Q: The target is an N-acetyltransferase from Lactobacillales: MKIAMGLLSFISDFKDFDRLNKLCEKYQNEDNRALYLWKDEDTENFIGVIGVEFDDEDVLVRQIAVNPSFRHEGIAHKMLDAVQEINRKKSLMGTLELTSILTHWKEAPK

The starting nanobody is: EVQLVESGGGLVQPGGSLRLSCAASGRTSGVKAMGWYRQAPGKGRELVAGIIAYTGNTGYADSVKGRFTISRDNAKNTLYLQMNSLRPEDTAVYYCAFSPIIIIGLGGDDSDYWGQGTLVTVSS

In silico complex, binder last:
Amino acid sequence: MKIAMGLLSFISDFKDFDRLNKLCEKYQNEDNRALYLWKDEDTENFIGVIGVEFDDEDVLVRQIAVNPSFRHEGIAHKMLDAVQEINRKKSLMGTLELTSILTHWKEAPK
Amino acid sequence: EVQLVESGGGLVQPGGSLRLSCAASGRTSGVKAMGWYRQAPGKGRELVAGIIAYTGNTGYADSVKGRFTISRDNAKNTLYLQMNSLRPEDTAVYYCAFSPIIIIGLGGDDSDYWGQGTLVTVSS
């Protein structure tokens, strides 16, 4: 959880420790929520996190954070591809704040 | 706090079948995914198959698709791997893991709960 908290803190709303702790408690306590960590194969560093909420037909992406040092390498799209692959039977949806990222991801060549 | 015990490994001929079991004890609340990993001699540990706890969605490594089936029995807190059409390259130590956070990229993480492993040898 500490590695995930570090990555989530790149999101401005979660630079506040009380909000970050409450978010992490939701992921620990709510069965329909999961965090995905992306571990870079070359460096073995954790470089990204996606937080999701599962629904009957959708996976709602609530958080995306990428280590700023890696944000220019299409890492967010690679992470979304991996989450979609794991959840083949469901559609990935985003919160309002993430609409641009999800739209660009859906329109990108596969 | 979660303890995992694998069983069902052994020696089997090519084309044969084995069923691995992973019995979990202790508190499994907060586990988000469960999976089987394997490590062949001199190689890195790789994910073989996984289940998302909430949805029941399964995933497989390309090398085992169509031959291996992951399943679970929630009442018994037991994870299974049915291995059919076994090949010599399937020879490895097989580990089960229960994950509070789902890690993408490499073969598991130290923050997961791990069993001790069970050896599968596929040889004539």
């Amino acid at each position: 959880m500490k590695i995930a908290m570090g990555l989530l803190s790149f999101i401005s709303d979660f630079k506040d420790f009380d909000r970050l702790n409450k978010l992490c408690e939701k992921y620990q306590n709510e069965d329909n929520r999961a965090l995905y960590l992306w571990k870079d194969e070359d460096t073995e560093n954790f470089i990204g996190v996606i937080g999701v909420e599962f629904d009957d037909e959708d996976v709602l992406v609530r958080q995306i954070a990428v280590n700023p040092s890696f944000r220019h390498e299409g890492i967010a799209h690679k992470m979304l591809d991996a989450v979609q692959e794991i959840n083949r039977k469901k559609s990935l949806m985003g919160t309002l704040e993430l609409t641009s990222i999800l739209t660009h991801w859906k329109e990108a060549p596969k | 706090e979660v303890q995992l015990v694998e069983s069902g490994g052994g020696l089997v001929q090519p084309g044969g079948s084995l069923r691995l079991s992973c019995a979990a004890s202790g508190r499994t609340s907060g586990v988000k995914a469960m999976g089987w990993y394997r490590q062949a001699p001199g190689k890195g540990r790789e994910l073989v198959a996984g289940i998302i706890a909430y949805t029941g969605n399964t995933g497989y490594a390309d090398s085992v698709k169509g031959r291996f089936t992951i399943s679970r029995d929630n009442a018994k807190n037991t994870l299974y791997l049915q291995m059919n059409s076994l090949r010599p390259e399937d020879t490895a130590v097989y580990y089960c893991a229960f994950s509070p956070i789902i890690i993408i990229g490499l073969g598991g993480d130290d923050s997961d709960y791990w069993g001790q492993g069970t050896l599968v040898t596929v040889s004539s």

A: All structures and binding changes here are computed predictions, not measurements.

Q: Round 1 makes I52N and T55I. Binder Ile52 touches target Phe54 and Ile86, and binder Thr55 touches target Phe54 and Lys90. Is the predicted binding stronger or weaker?

A: Much weaker, so the starting design remains the reference. No reliable pose emerges. Polar asparagine may suit that hydrophobic patch poorly, but either edit could be responsible.

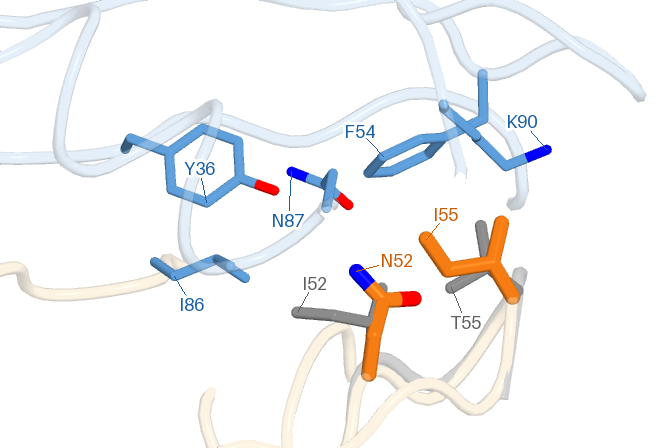
I52N and T55I, with old side chains gray, new ones orange, and target residues including Phe54 and Ile86 blue. The close-ups each come from a single predicted structure, whose polar contacts are dashed; a bond that most other predictions lack is treated as absent in the text.

Q: Round 2 makes K32G and I101F. Binder Lys32 hydrogen-bonds to the target backbone at Tyr27, Glu30 and Arg33 and touches Ala34; binder Ile101 meets target Met1, Leu35 and Leu37. Would binding stay the same?

A: No, it is predicted to fall sharply, with no dependable placement. Glycine cannot replace lysine's side-chain hydrogen bonds, a plausible cause, though I101F may contribute.

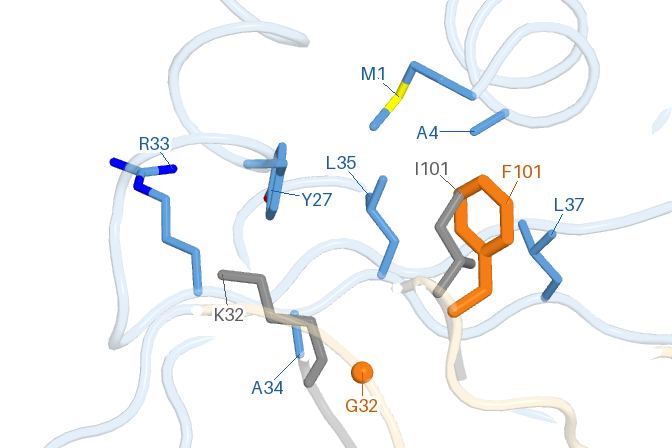
K32G and I101F near target Tyr27, Arg33, Leu35 and Leu37.

Q: Round 3 makes I102N. Binder Ile102 rests against target Tyr36 and forms backbone hydrogen bonds with target Leu35 and Leu37. Should I expect better or worse binding than the reference?

A: Expect far worse; the pose becomes uncertain. Asparagine has the same backbone groups, so the pairing probably needs support from a hydrophobic, strand-favoring side chain.

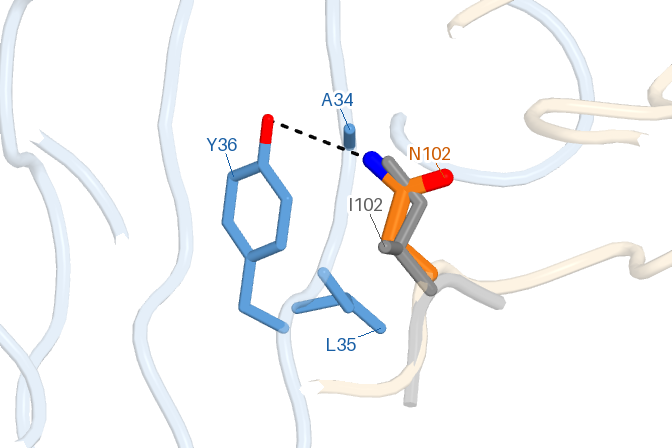
I102N beside target Ala34, Leu35 and Tyr36.

Q: Round 4 makes N57V and G105R. Binder Asn57 grazes target Ile86, Asn87, Lys89 and Lys90; binder Gly105 brushes target Lys39 and Glu41. Stronger or weaker?

A: Weaker, as modelled. Binder Arg105 meets target Trp38 and forms a salt bridge with target Glu41, while binder Val57 only skims target Ile86. Binder Lys32, Ile52 and Thr55 all lose some packing, which may outweigh the new charge pair.

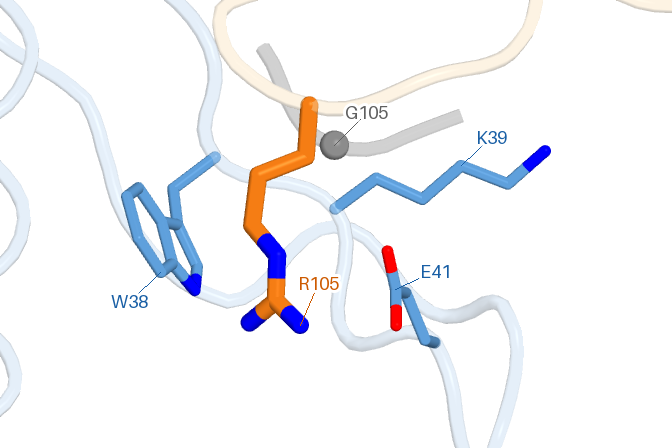
G105R beside target Trp38, Lys39 and Glu41.

Q: Round 5 makes K32H, N57Q, I101M and G105E. This replaces the binder's backbone-binding lysine, its isoleucine against target Met1, Leu35 and Leu37, and both lightly touching residues from round 4. Would binding hold steady?

A: No, computed binding drops steeply, without a trustworthy pose. Histidine may not reach the lysine's partners, but the edits cannot be separated.

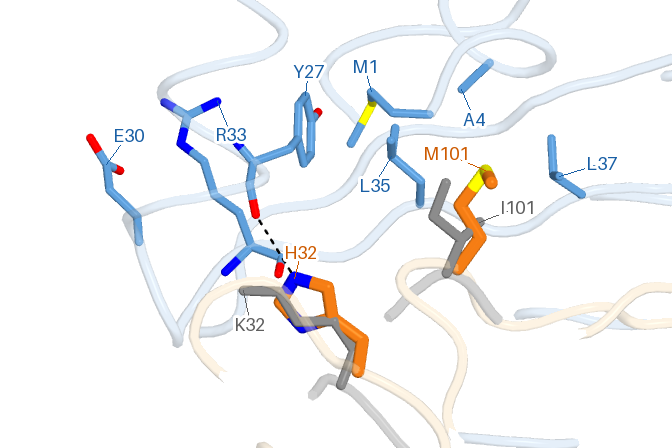
K32H and I101M near target Tyr27, Glu30, Arg33 and Leu35.

Q: Round 6 makes I101V and G108D. Binder Ile101 lies against target Met1, Leu35 and Leu37, and binder Gly108 just reaches target Lys39. If I order this, should I expect better or worse binding?

A: Neither; it is predicted to be about the same, and the reference stays. Binder Val101 keeps only target Leu37, and binder Asp108 grazes target Lys39 and Phe46. Gains elsewhere, including a hydrogen bond from binder Asn57 to target Ile86, may offset the losses.

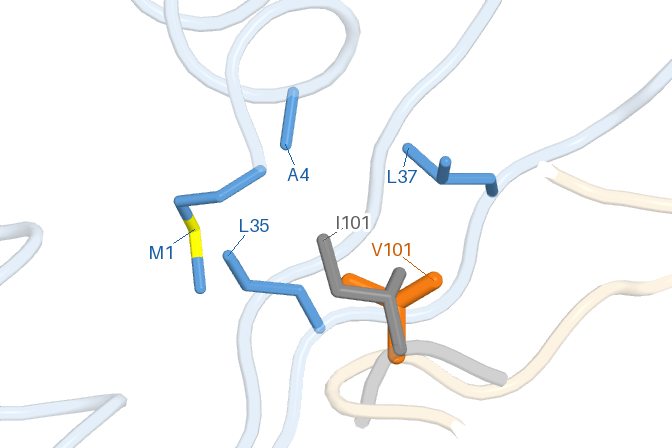
I101V among target Met1, Ala4, Leu35 and Leu37.

Q: Round 7 makes I101Y and G105P, replacing that same isoleucine and the binder glycine near target Lys39 and Glu41. Would you call the result stronger or weaker?

A: Stronger in the prediction, and both edits enter the reference. Binder Tyr101 lies against target Leu35 and Leu37, and binder Pro105 against target Trp38. Binder Asn57 gains hydrogen bonds to target Ile86 and Asn87, while binder Ile104 trades target Ile86 for Met79. Proline may stiffen the loop while adding nonpolar contact, though neither edit is tested alone.

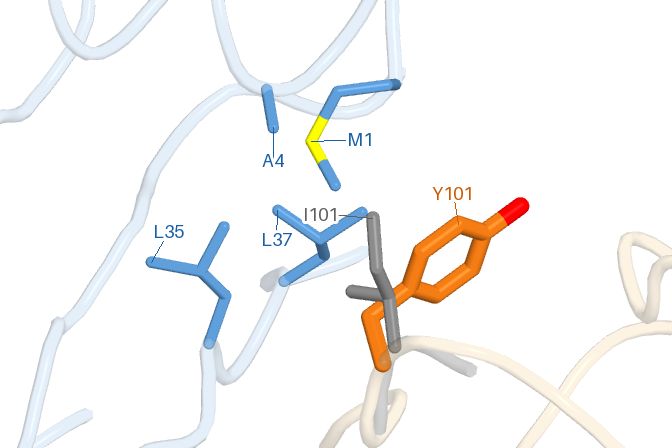
I101Y among target Met1, Ala4, Leu35 and Leu37.

Q: Round 8 makes N57G and I102P. Binder Asn57 has those hydrogen bonds, and binder Ile102 pairs with the target backbone at Leu35 and Leu37. Would binding be unchanged?

A: No, it is expected to decrease greatly, and no convincing pose appears. Proline lacks the backbone amide hydrogen, so it probably disrupts the pairing; losing the asparagine may also matter.

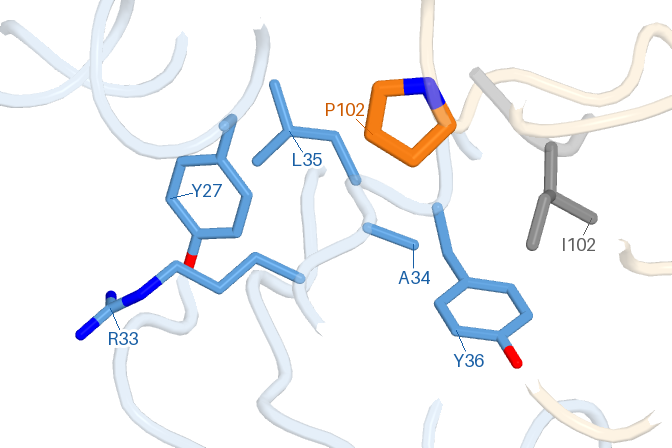
I102P, overlaid on the earlier design's pose, near target Ala34, Leu35 and Tyr36.

Q: Round 9 makes K32M, I52L, Y54R and I102M. On the target, the old lysine bonds to the backbone around Glu30, the isoleucines touch Phe54, Ile86 and Tyr36, and the tyrosine covers Asp31, Asn32 and Phe54. Better or worse than the reference?

A: Predicted binding is far worse, with contacts too uncertain to describe. Methionine cannot donate the lysine's hydrogen bonds, though that is only one possible cause.

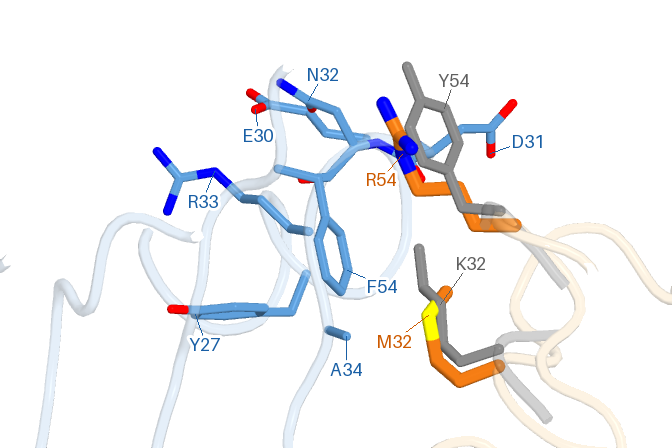
K32M and Y54R near target Tyr27, Glu30, Asp31, Asn32 and Phe54.

Q: Round 10 makes Y54I alone, replacing the binder tyrosine against target Asp31, Asn32 and Phe54. Is that a stronger or weaker binder?

A: Weaker, by the prediction. Binder Ile54 retains only target Phe54, which binder Ile52 no longer touches. The long aromatic side chain seems to bridge the target's loop and strand as isoleucine cannot.

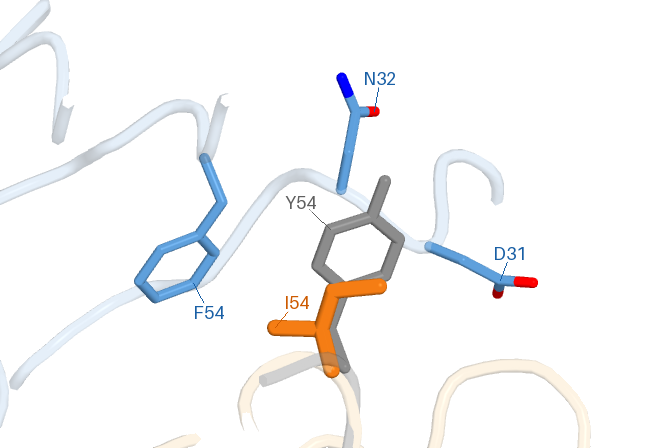
Y54I beside target Asp31, Asn32 and Phe54.

Q: Round 11 makes N57E and P105Y. Binder Asn57 hydrogen-bonds to target Ile86 and Asn87; binder Pro105 sits against target Trp38. Would binding remain the same?

A: No, modelled binding decreases. Binder Glu57 lacks those bonds, and although binder Tyr105 still meets target Trp38, binder Ile104 loses target Met79. These losses, or a looser loop, may outweigh binder Tyr101's new hydrogen bond to target Met1.

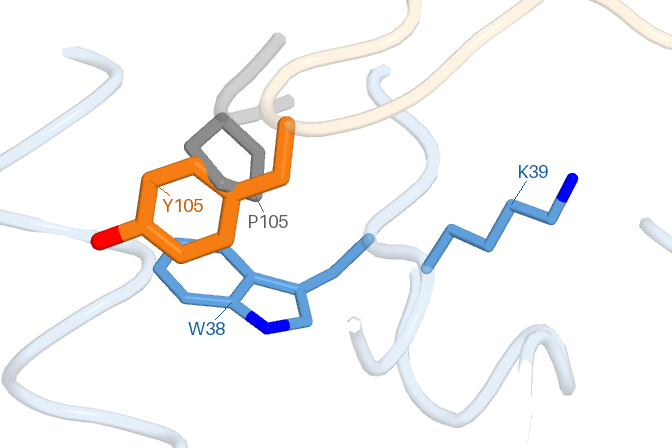
P105Y beside target Trp38 and Lys39.

Q: Round 12 makes P100L. Binder Pro100 has no consistent contact with the target. Would ordering this get me a better or worse binder?

A: A far better one, as predicted, and it becomes the reference. Binder Leu100 has no lasting contact either, so direct packing doesn't explain it. Binder Tyr101 gains packing and a hydrogen bond with target Met1, and binder Lys32 regains target Ala34, while binder Asn57 loses its bond to target Asn87. Removing proline may let the loop settle more favorably.

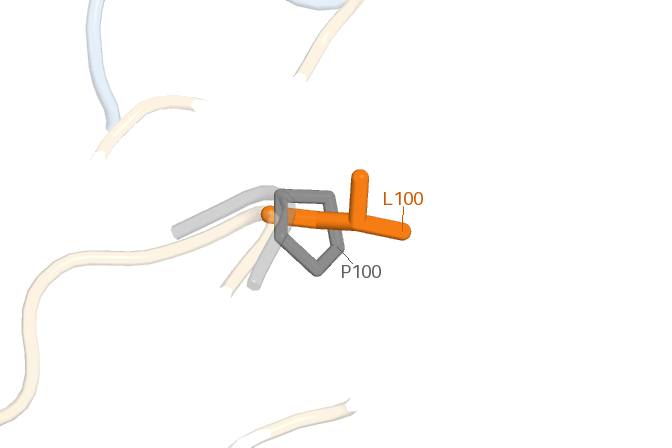
P100L, with no target residue close enough to draw.

Q: Round 13 makes K32R and I104L. Binder Lys32 bonds to target Tyr27, Glu30 and Arg33. Binder Ile104 touches target Tyr36, Trp38, Met79 and Ala82 and pairs with the target backbone at Leu37 and Lys39. Stronger or weaker?

A: Computed binding is weaker, although both positions keep their hydrogen bonds. Binder Leu104 swaps target Met79 for Ile86, and binder Tyr101 loses target Ala4. These small shifts don't clearly explain the drop.

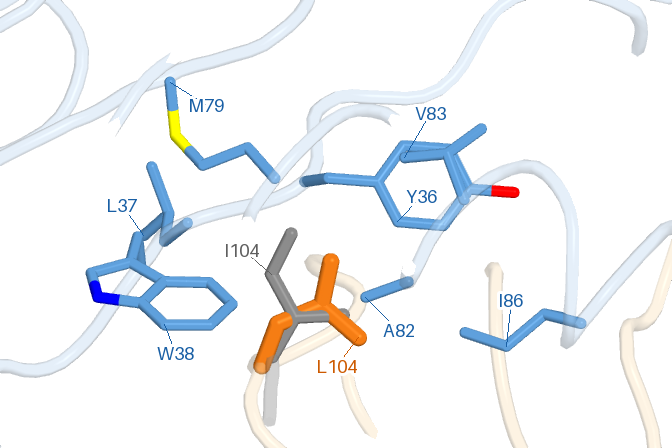
I104L among target Tyr36, Trp38, Met79, Ala82 and Ile86.

Q: Round 14 makes Y101F and I102V. Binder Tyr101 touches target Met1, Ala4, Leu35 and Leu37 and hydrogen-bonds to that methionine's backbone; binder Ile102 pairs with the target strand beside Tyr36. Would binding hold?

A: No, it is predicted to decrease. Both positions keep their packing partners and the pairing survives, but the bond to target Met1 disappears, and binder Lys32 loses target Ala34. The missing hydroxyl is a plausible cause, as is the smaller valine.

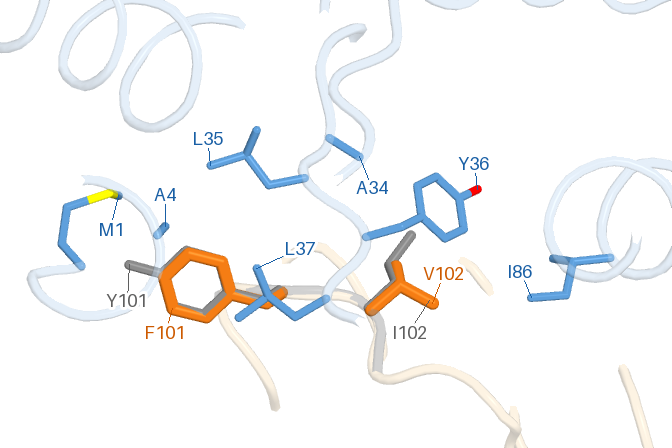
Y101F and I102V near target Met1, Leu35, Tyr36 and Leu37.

Q: Round 15 makes G30L and I102P. Binder Gly30 brushes target Gln28, and binder Ile102 pairs with target Leu35 and Leu37. Better or worse than the reference?

A: Far worse in the prediction, with no settled pose. As in round 8, proline probably breaks the pairing, though again it comes with another edit.

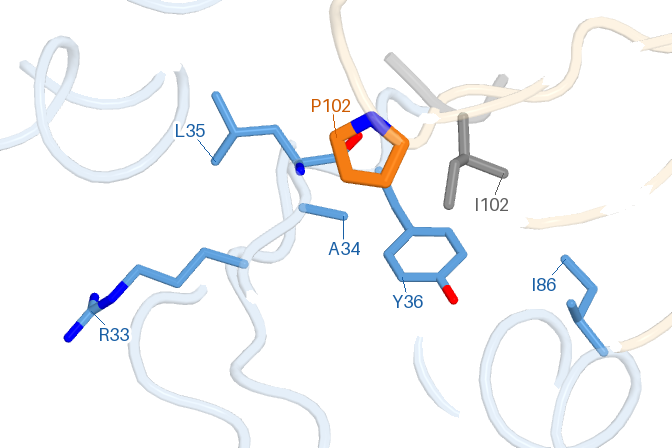
I102P, overlaid on the earlier design's pose, near target Leu35, Tyr36 and Ile86.

Q: Round 16 makes N57Y, I104L, L106Y and S111Y. Binder Asn57 now only grazes target Ile86 and Asn87, and binder Ile104 meets target Tyr36, Trp38, Met79 and Ala82. Binder Leu106 touches target Ile86, while binder Ser111 has no regular partner. Stronger or weaker?

A: Stronger, as modelled, and all these edits are kept. Binder Tyr57 rests on target Ile86, binder Leu104 keeps the backbone pairing but loses target Met79, and binder Tyr106 and Tyr111 make no persistent contact. Binder Ile102 gains target Ala34, while binder Ile52 loses target Phe54. The new packing may help, but no single edit can take credit.

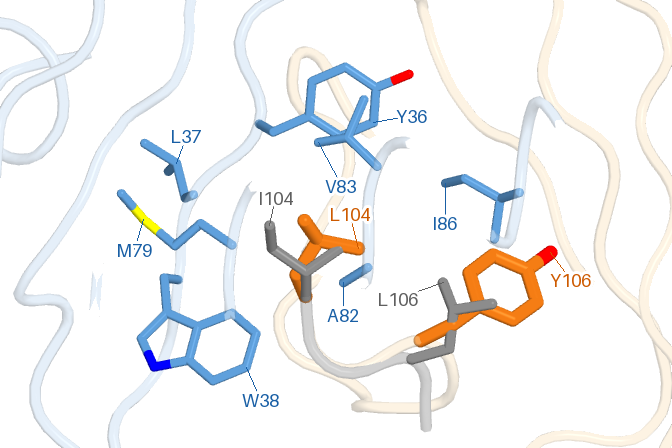
I104L and L106Y with target Tyr36, Trp38, Ala82 and Ile86.

Q: Which design is best overall?

A: The round 16 design, carrying N57Y, P100L, I101Y, I104L, G105P, L106Y and S111Y. Its interface is confidently modelled, and it is predicted to bind far better than the start: EVQLVESGGGLVQPGGSLRLSCAASGRTSGVKAMGWYRQAPGKGRELVAGIIAYTGYTGYADSVKGRFTISRDNAKNTLYLQMNSLRPEDTAVYYCAFSLYIILPYGGDDYDYWGQGTLVTVSS

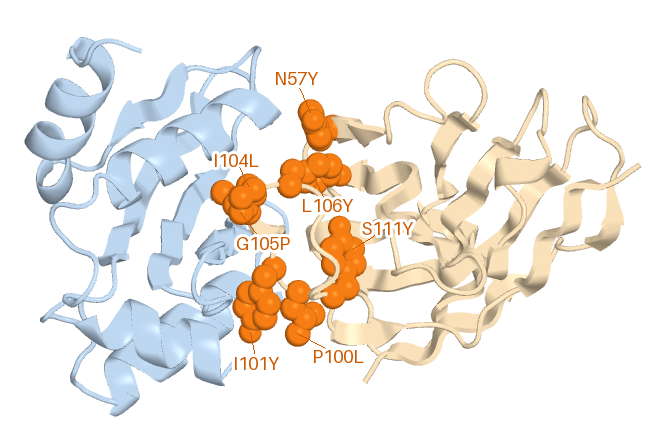
The final complex, with the target pale blue, the binder pale orange and side chains changed from the start as orange spheres.

Q: What does this target want from a binder?

A: The predictions favor a hydrophobic CDR3 loop that extends the target's sheet, with binder positions 102 and 104 pairing with the target backbone at Leu35, Leu37 and Lys39. They favor isoleucine at 102 against target Tyr36, and isoleucine or leucine at 104 between target Tyr36, Trp38 and Ala82. Around these, the best design has leucine instead of proline at 100, tyrosine at 101 for packing and hydrogen bonding, and proline at 105. Its Ile103 and Asp110 meet target Phe46, and the aspartate forms a salt bridge with target Lys39.

Elsewhere, they favor binder Lys32 donating hydrogen bonds to the target backbone, aromatic binder Tyr54 across target Asp31, Asn32 and Phe54, and nonpolar contact with target Ile86 from binder positions 52 and 57. They argue against asparagine or proline at binder 102 and isoleucine at binder 54. Every variant replacing binder Lys32 is also predicted to bind worse, though always alongside other edits.